Target, the transcriptional activator HlyU from Phyllobacteriaceae bacterium: MSFLKKLFGLGGAAAPADEPAAETRDYKGYVIAAAPLREGAQWRLAGSVSRETDKGRQEHRFIRADVFADRADAIRFAFMKGERLVDELGENVFL
Starting binder, a small helical protein: SPFNMSPEELDRRLAEAFAEARRRGASERQLARMADRVRRLLGALMSREELMELGLSAGRSEREVRRFIRRYQ

Predicted structure:
């Protein structure tokens, strides 16, 4: 099971190289970034939830299998995903 | 399992696919992209409960598997 163990590990593997957050939104004290990834003629749903604390910045990145032909749709759904994470988890999103 | 195979067989097949790609000259970046694609497929095809069971059986903590689920589902 050693290969599956590596796949479930997210510590050292970066998401695709940090692209500048394309668009951000403040939501309930968190910053949600919508940062879709271009894959040919489509855009993959991706983004992050972050906040600043006195101990530094916390961040949770998300990358979904969902793809969209229109980048604006990918942006809209990335915000919806980030807001849902905040609503459901609050600060536990960073655990 | 949506793969109609045991976790051990899935592990073995994935390990062999990556080993083959490396033998054919795949770069570390290409292998990382392959791994991310596999992670996305796992998230798309498996339920939260199935992912939890798979990740725990692979030796990850519940916290680590929850983090994976949040990222890929």
């Amino acid at each position: 099971m050693s290969f599956l163990k590596k796949l479930f590990g997210l510590g050292g593997a970066a998401a695709p190289a940090d692209e500048p957050a394309a668009e951000t939104r403040d939501y309930k004290g968190y910053v949600i970034a919508a940062a879709p990834l271009r894959e040919g003629a489509q855009w993959r749903l991706a983004g992050s939830v972050s906040r600043e604390t006195d101990k530094g910045r916390q961040e949770h990145r998300f990358i979904r299998a969902d793809v969209f032909a229109d980048r604006a749709d990918a942006i809209r759904f990335a915000f919806m995903k980030g807001e849902r994470l905040v609503d459901e988890l609050g600060e536990n999103v960073f655990l | 399992s949506p793969f109609n195979m045991s976790p051990e067989e899935l592990d073995r097949r994935l390990a062999e696919a990556f080993a083959e790609a490396r033998r054919r000259g795949a770069s570390e970046r290409q292998l990382a992209r392959m791994a991310d694609r596999v992670r996305r497929l796992l998230g798309a095809l498996m339920s939260r409960e199935e992912l939890m069971e798979l990740g725990l059986s692979a030796g990850r903590s519940e916290r680590e598997v929850r983090r994976f689920i949040r990222r890929y589902q």

Every structure and every verdict on binding here comes out of computation; none of it has been measured.

## Trial 1: R40I and R48P

Q: How would binding to HlyU shift if the binder took on R40I together with R48P?

A: It would probably strengthen, and the predicted gain is large. This variant becomes the current lead. R40, in the binder's second helix, sits against the target's R44, where two positive charges meet. I40 removes that clash of charge and lies against R44, I63 and A65 of the target. A likely reason for the gain is that a greasy, uncharged side chain suits this spot better. R48, in the third helix, has no steady contact with the target before or after the change, so its share in the result is unknown.

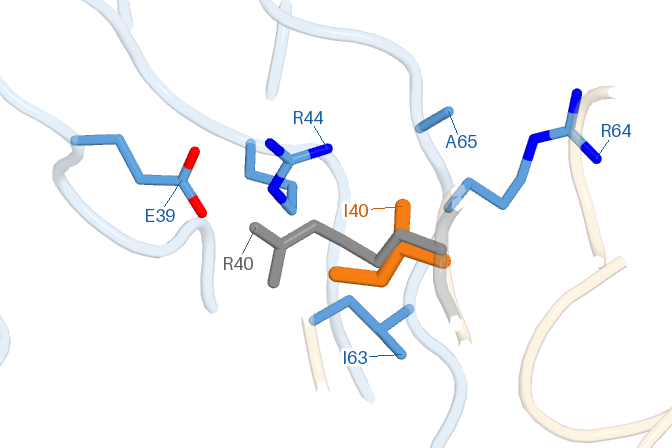
Close-up of R40I, with the old side chain in gray, the new one in orange and target residues E39, R44, I63, R64 and A65 in blue. Throughout, dashed lines are the polar contacts of just the one model drawn; the description keeps to bonds found in a majority of the models.

## Trial 2: R70E and R71L

Q: Would you be so kind as to tell me whether the variant with R70E and R71L binds the target more tightly or more loosely than the current lead?

A: More loosely, unfortunately, and by a wide margin in the predictions; the current lead stays. Both mutations fall in the binder's fourth helix. R70 lies over the target's H60, L89, V93 and L95, and its side chain hydrogen-bonds to the backbone of V93 and L95. E70 keeps no steady contact at all. L71 still rests on the target's L10 and I63, but the backbone-to-backbone hydrogen bond with I63 is gone. The loss of R70's contacts probably matters, though the pair can't be separated here.

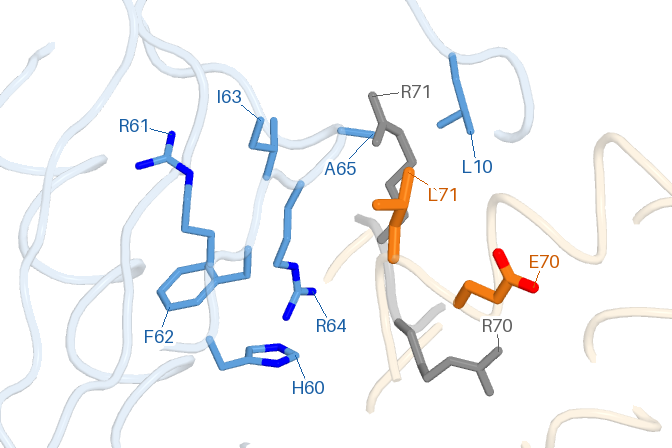
Close-up of R71L and R70E, with target residues L10, H60, R61, F62, I63, R64 and A65.

## Trial 3: L54H and F68G

Q: What happens to binding of the target when the binder carries L54H and F68G?

A: Binding probably deteriorates, and severely; the current lead is kept. L54, in the third helix, touches the target's L4 and F8. F68, in the fourth, also leans on F8. With H54 and G68 the model no longer settles on a dependable bound arrangement, so there are no new contacts to read. One plausible reason is lost greasy surface around F8, since histidine is more polar than leucine and glycine has no side chain to offer. Which mutation does more harm is not shown.

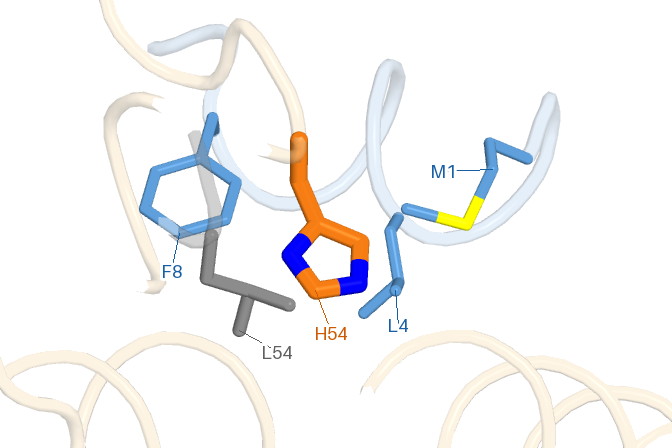
Close-up of L54H, the variant laid onto the earlier design's pose, with target residues M1, L4 and F8.

## Trial 4: L10K and F18I

Q: Can I order L10K with F18I without worrying about losing binding?

A: No, binding likely drops, and the predicted fall is steep. The current lead is unchanged. Both positions are in the binder's first helix, which runs along the start of the target chain: L10 meets the target's L4, and F18 meets F3. The variant has no trustworthy predicted pose, so the new side chains' contacts are unknown. K10 would set a charge beside greasy L4, a likely handicap. I18 is still greasy but smaller and not aromatic, and its part in the loss stays open.

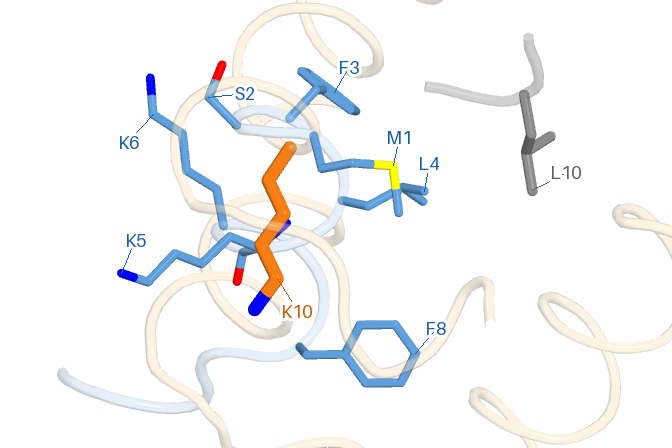
Close-up of L10K, the variant laid onto the earlier design's pose, with target residues M1, S2, F3, L4, K5, K6 and F8.

## Trial 5: D11E and R39M

Q: Do D11E and R39M make the association between binder and target less stable?

A: No, predicted stability is about the same, and the current lead stays in place. D11, in the first helix, hydrogen-bonds through its side chain to the backbone of the target's F3 and L4. E11 does the same, which fits its having the same charge. R39, in the second helix, hydrogen-bonds to the backbone of L7 and rests on that residue. M39 gives up the hydrogen bond but touches both L7 and L10. Greasy contact may make up for the lost polar one, though the two mutations are only seen together.

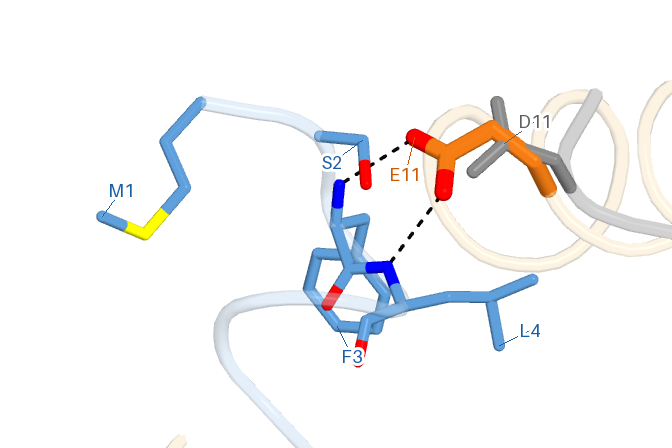
Close-up of D11E, with target residues M1, S2, F3 and L4.

## Trial 6: A15V and F68L

Q: Does combining A15V with F68L strengthen the binding of the binder to the target?

A: No, binding gets weaker in the predictions, by a plain margin, and the current lead holds. A15, in the first helix, touches the target's F3, and V15 still does. F68, in the fourth helix, lies against F8, whereas L68 only grazes it. The nearby binder residue V65 loses its contact with F8 as well. The likely weak point is therefore the thinner cover over F8, where leucine lacks the aromatic ring of phenylalanine. A15V can't be cleared of blame, because it was not tried alone.

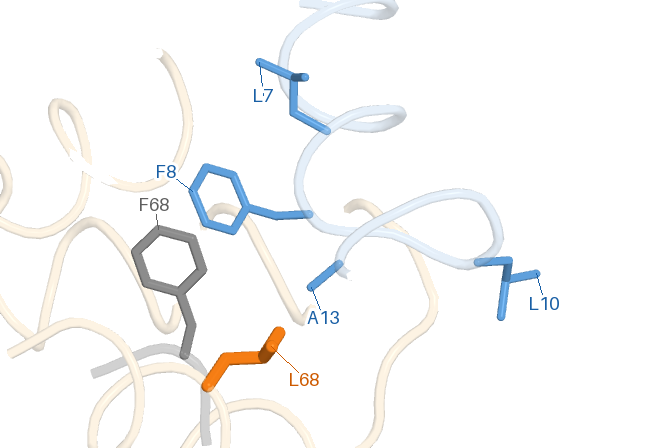
Close-up of F68L, with target residues L7, F8, L10 and A13.

## Trial 7: E8M and R60E

Q: How would binding shift if the binder took on E8M and R60E?

A: It would probably not shift, so the current lead remains. E8, in the first helix, has only a marginal contact with the target's M1, and M8 makes a fuller one. R60, in the loop between the third and fourth helices, hydrogen-bonds through its side chain to the backbone of K5 and lies against K5 and F8. E60 keeps both neighbors and trades the hydrogen bond for a salt bridge with K5. That swap of one polar link for another may be why the prediction is level.

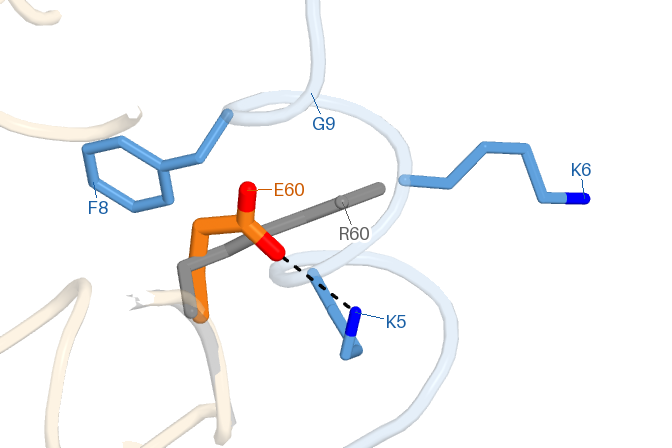
Close-up of R60E, with target residues K5, K6, F8 and G9.

## Trial 8: A35E and I40F

Q: Would you kindly tell me whether the variant with A35E and I40F binds more tightly or more loosely than the current lead?

A: More loosely, and the predicted drop is large; the current lead stands. Both residues are in the second helix. A35 hardly meets the target's L7, while E35 rests on L7 and forms a salt bridge with K6. I40 lies on R44, I63 and A65, but F40 touches R64 and A65 instead. Losing the I63 contact may hurt, yet E35 appears to gain. The contacts don't fully account for so large a fall.

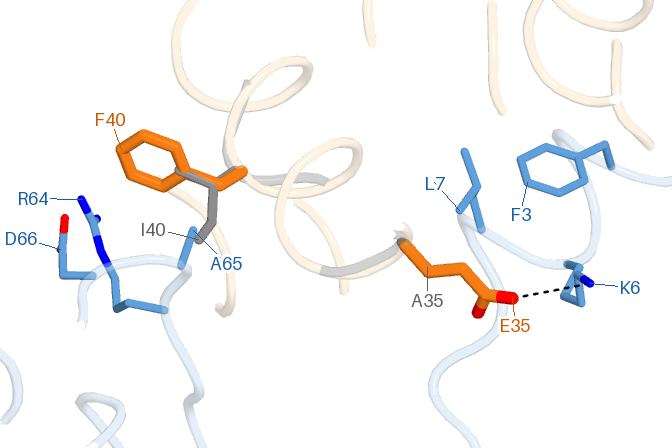
Close-up of I40F and A35E, the old binder laid onto the new pose, with target residues F3, K6, L7, R64, A65 and D66.

## Trial 9: G59Y and R71W

Q: What happens to binding of the target when the binder carries G59Y and R71W?

A: Binding probably deteriorates, again by a wide margin, and the current lead is retained. G59 is in the loop after the third helix and has only a faint contact with the target's K5. R71, in the fourth helix, touches L10 and I63 and shares a backbone-to-backbone hydrogen bond with I63. No reliable pose comes out for the variant, so the contacts of Y59 and W71 can't be described. Both new side chains are bulky and aromatic, and their size may be the trouble, but the pair leaves the culprit unnamed.

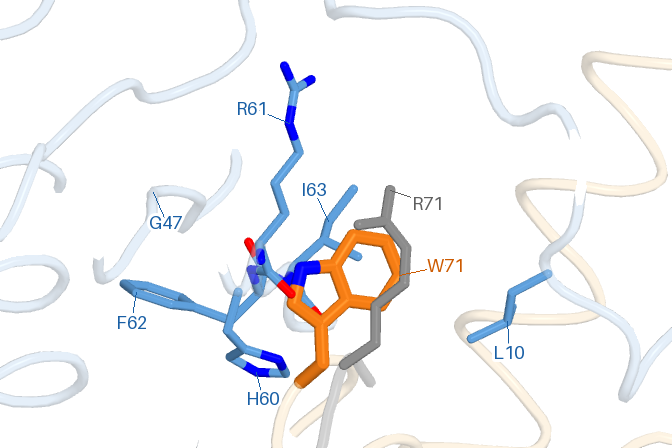
Close-up of R71W, the variant laid onto the earlier design's pose, with target residues L10, G47, H60, R61, F62 and I63.

## Trial 10: R63N

Q: Can I order R63N without worrying about losing binding?

A: Yes, binding should improve, by a plain margin in the predictions. This variant becomes the current lead, carrying R40I, R48P and R63N. R63, at the start of the fourth helix, only brushes the target's L95, and N63 has no steady contact with the target. The mutation was made alone, so the predicted gain belongs to it, but the contacts don't explain it. They show only that R63's slight touch was dispensable.

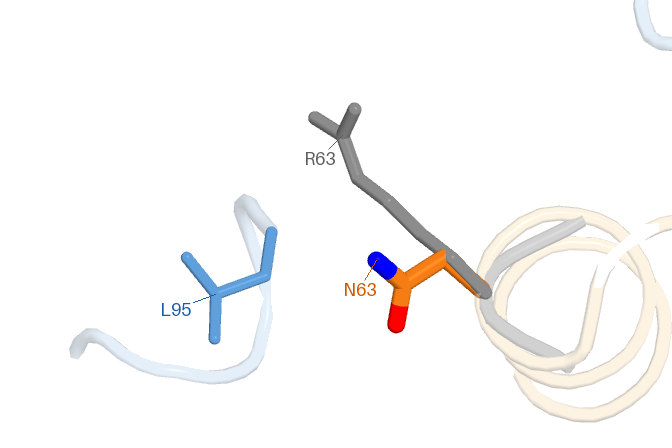
Close-up of R63N, with target residue L95.

## Trial 11: G59Q

Q: Does G59Q make the association between binder and target less stable?

A: Yes, the association becomes much less stable in the predictions, and the current lead is kept. G59 has little contact with the target to lose, only a light touch on K5. Yet with Q59 the model finds no bound arrangement it can stand behind. Here the mutation is alone, so the loss is its own. Q59 is larger than glycine and uncharged, which suggests that this loop has little tolerance for a side chain.

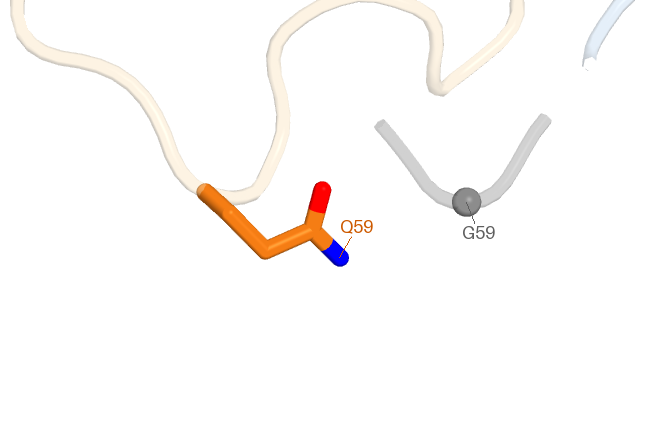
Close-up of G59Q, the variant laid onto the earlier design's pose, with no target residue close enough to be drawn.

## Trial 12: R70K

Q: Does R70K strengthen the binding of the binder to the target?

A: No, predicted binding gets weaker, by a plain margin, so the current lead doesn't change. R70 lies against the target's L89, V93 and L95, and its side chain hydrogen-bonds to the backbone of L95. K70 keeps the positive charge and the contact with L89, and hydrogen-bonds to the backbone of N92 and L95, but no longer covers V93 and L95. Charge alone therefore seems insufficient; arginine's larger side chain probably covers this patch better.

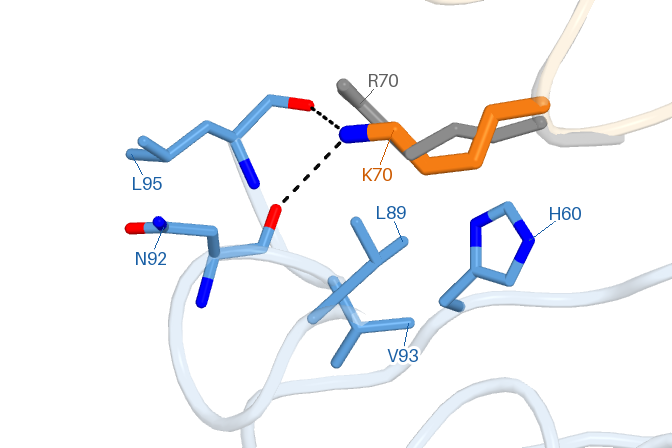
Close-up of R70K, with target residues H60, L89, N92, V93 and L95.

## Trial 13: A58I and R70T

Q: How would binding shift if the binder took on A58I along with R70T?

A: It would likely weaken, by a plain margin, and the current lead stays. A58, near the end of the third helix, touches the target's L4 and K5; I58 reaches M1 and F8 too, while the binder's L54 loses its contact with L4. T70 rests only on H60, giving up L89, V93, L95 and the side chain's hydrogen bond to L95. The short, uncharged T70 is the likelier cause, given what R70K does alone, but A58I may contribute.

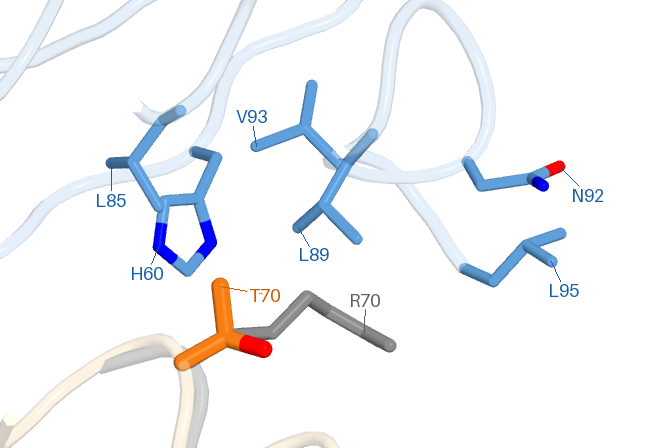
Close-up of R70T, with target residues H60, L85, L89, N92, V93 and L95.

## Trial 14: L51V and F68V

Q: Would you be so kind as to say whether the variant with L51V and F68V binds more tightly or more loosely than the current lead?

A: More loosely, I'm afraid, and the predicted loss is large. The current lead remains. L51, in the third helix, and F68, in the fourth, both lie against the target's F8. The variant yields no pose worth trusting. Valine is greasy too, but smaller than either residue it replaces, so F8 is probably left with too little cover. The two mutations share the blame until tested apart.

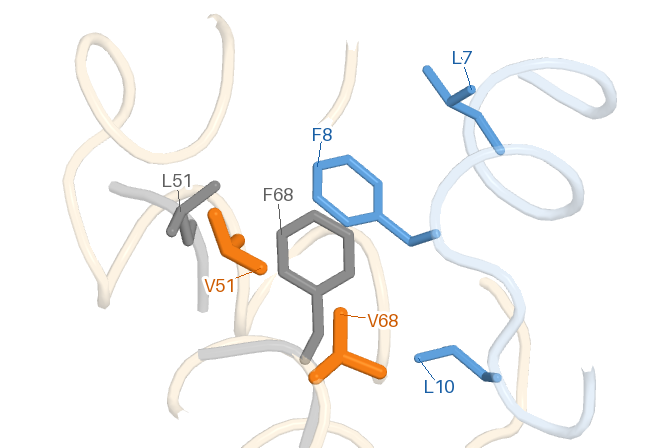
Close-up of F68V and L51V, with target residues L7, F8 and L10.

## Trial 15: A58V and Y72H

Q: What happens to binding of the target when the binder carries A58V and Y72H?

A: Binding probably improves, by a plain margin, and this variant becomes the current lead. V58 keeps A58's contacts with the target's L4 and K5 and adds F8, though L54 lets go of L4. In the fourth helix, Y72 rests on I63, while H72 hydrogen-bonds through its side chain to the backbone of I63. Either the added greasy contact or the new polar one could help; this trial doesn't say which.

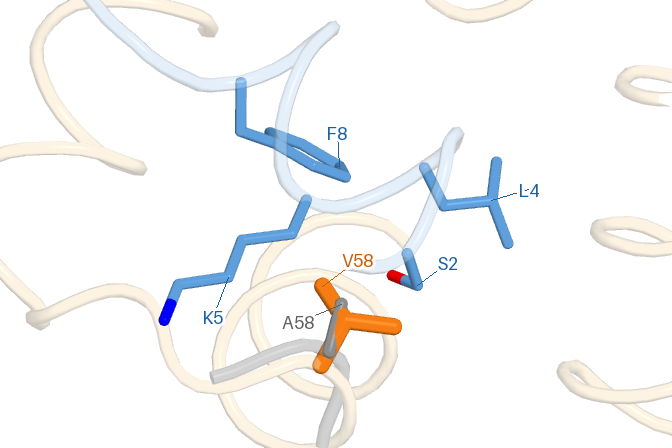
Close-up of A58V, with target residues S2, L4, K5 and F8.

## Trial 16: F18Y and V58A

Q: Can I order F18Y with V58A without worrying about losing binding?

A: Yes, binding should hold steady in the predictions, and the current lead is left as it was. Y18 touches the target's F3 just as F18 does, which fits its keeping an aromatic ring. V58A undoes the earlier change: A58 loses F8 but keeps L4 and K5, and L54 regains L4. So valine at position 58 has no clear advantage of its own, unless F18Y is quietly offsetting its loss.

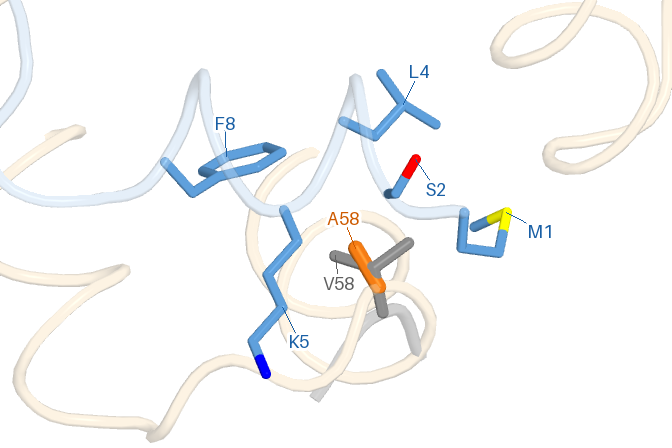
Close-up of V58A, with target residues M1, S2, L4, K5 and F8.

## Trial 17: R37I and R70K

Q: Do R37I and R70K make the association between binder and target less stable?

A: Yes, the association becomes far less stable in the predictions, and the current lead stands. R37, in the second helix, forms a salt bridge with the target's E39, although the like charge of R44 is close by. R70 covers H60, L89 and V93 and hydrogen-bonds to the backbone of V93 and L95. The variant gives no dependable pose. I37 can't form a salt bridge, a likely cost on top of the one already seen for R70K alone.

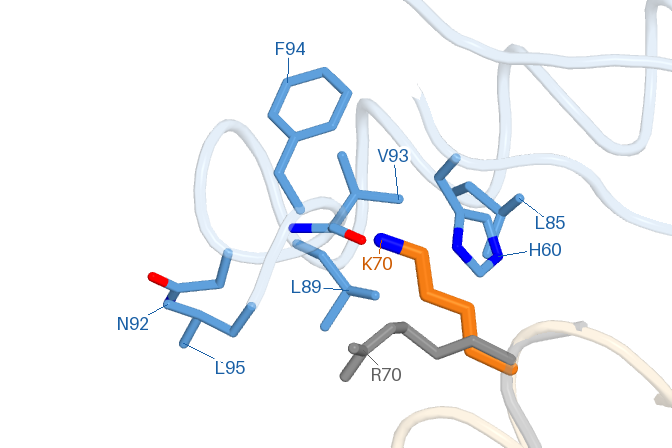
Close-up of R70K, the variant laid onto the earlier design's pose, with target residues H60, L85, L89, N92, V93, F94 and L95.

## The final design

Q: Which design comes out ahead?

A: The variant from trial 15, which carries R40I, R48P, A58V, R63N and Y72H. Its binding is predicted to be far stronger than the starting binder's.

Final binder: SPFNMSPEELDRRLAEAFAEARRRGASERQLARMADRVRILLGALMSPEELMELGLSVGRSENEVRRFIRRHQ

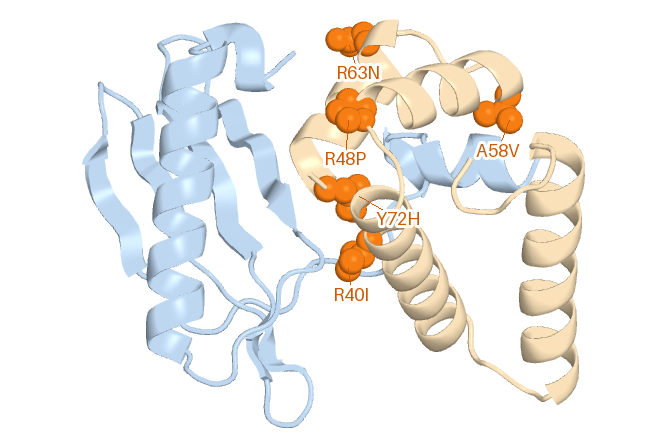
The whole final complex, with the target in pale blue, the binder in pale orange and the side chains that differ from the start as orange spheres.

## What this target wants from a binder

Q: Which positions carry the interface, and what does each one need?

A: The predictions favor greasy side chains against the target's first helix. L10 and F18 serve L4 and F3, and position 18 seems to accept tyrosine as well as phenylalanine. L51, L54 and F68 gather around F8. Every replacement of F68 comes with a loss, always alongside another mutation, so keeping its aromatic ring is the cautious choice. Position 40 favors isoleucine over arginine near R44, with the phenylalanine result clouded by its partner.

Polar needs are more local. R70 is the clearest: lysine alone weakens predicted binding, and glutamate and threonine appear only in losing pairs. R37 probably earns its place through E39. An acid at position 11 suits the backbone of F3 and L4, while positions 39 and 60 look tolerant.

Q: And what is best avoided?

A: The predictions speak against filling G59, against trimming the greasy cover over F8, and against giving up R70. They also count against replacing R71, though only in pairs. Position 58 takes alanine or valine with little to choose between them. Position 63 favors asparagine over arginine, for reasons the contacts leave open.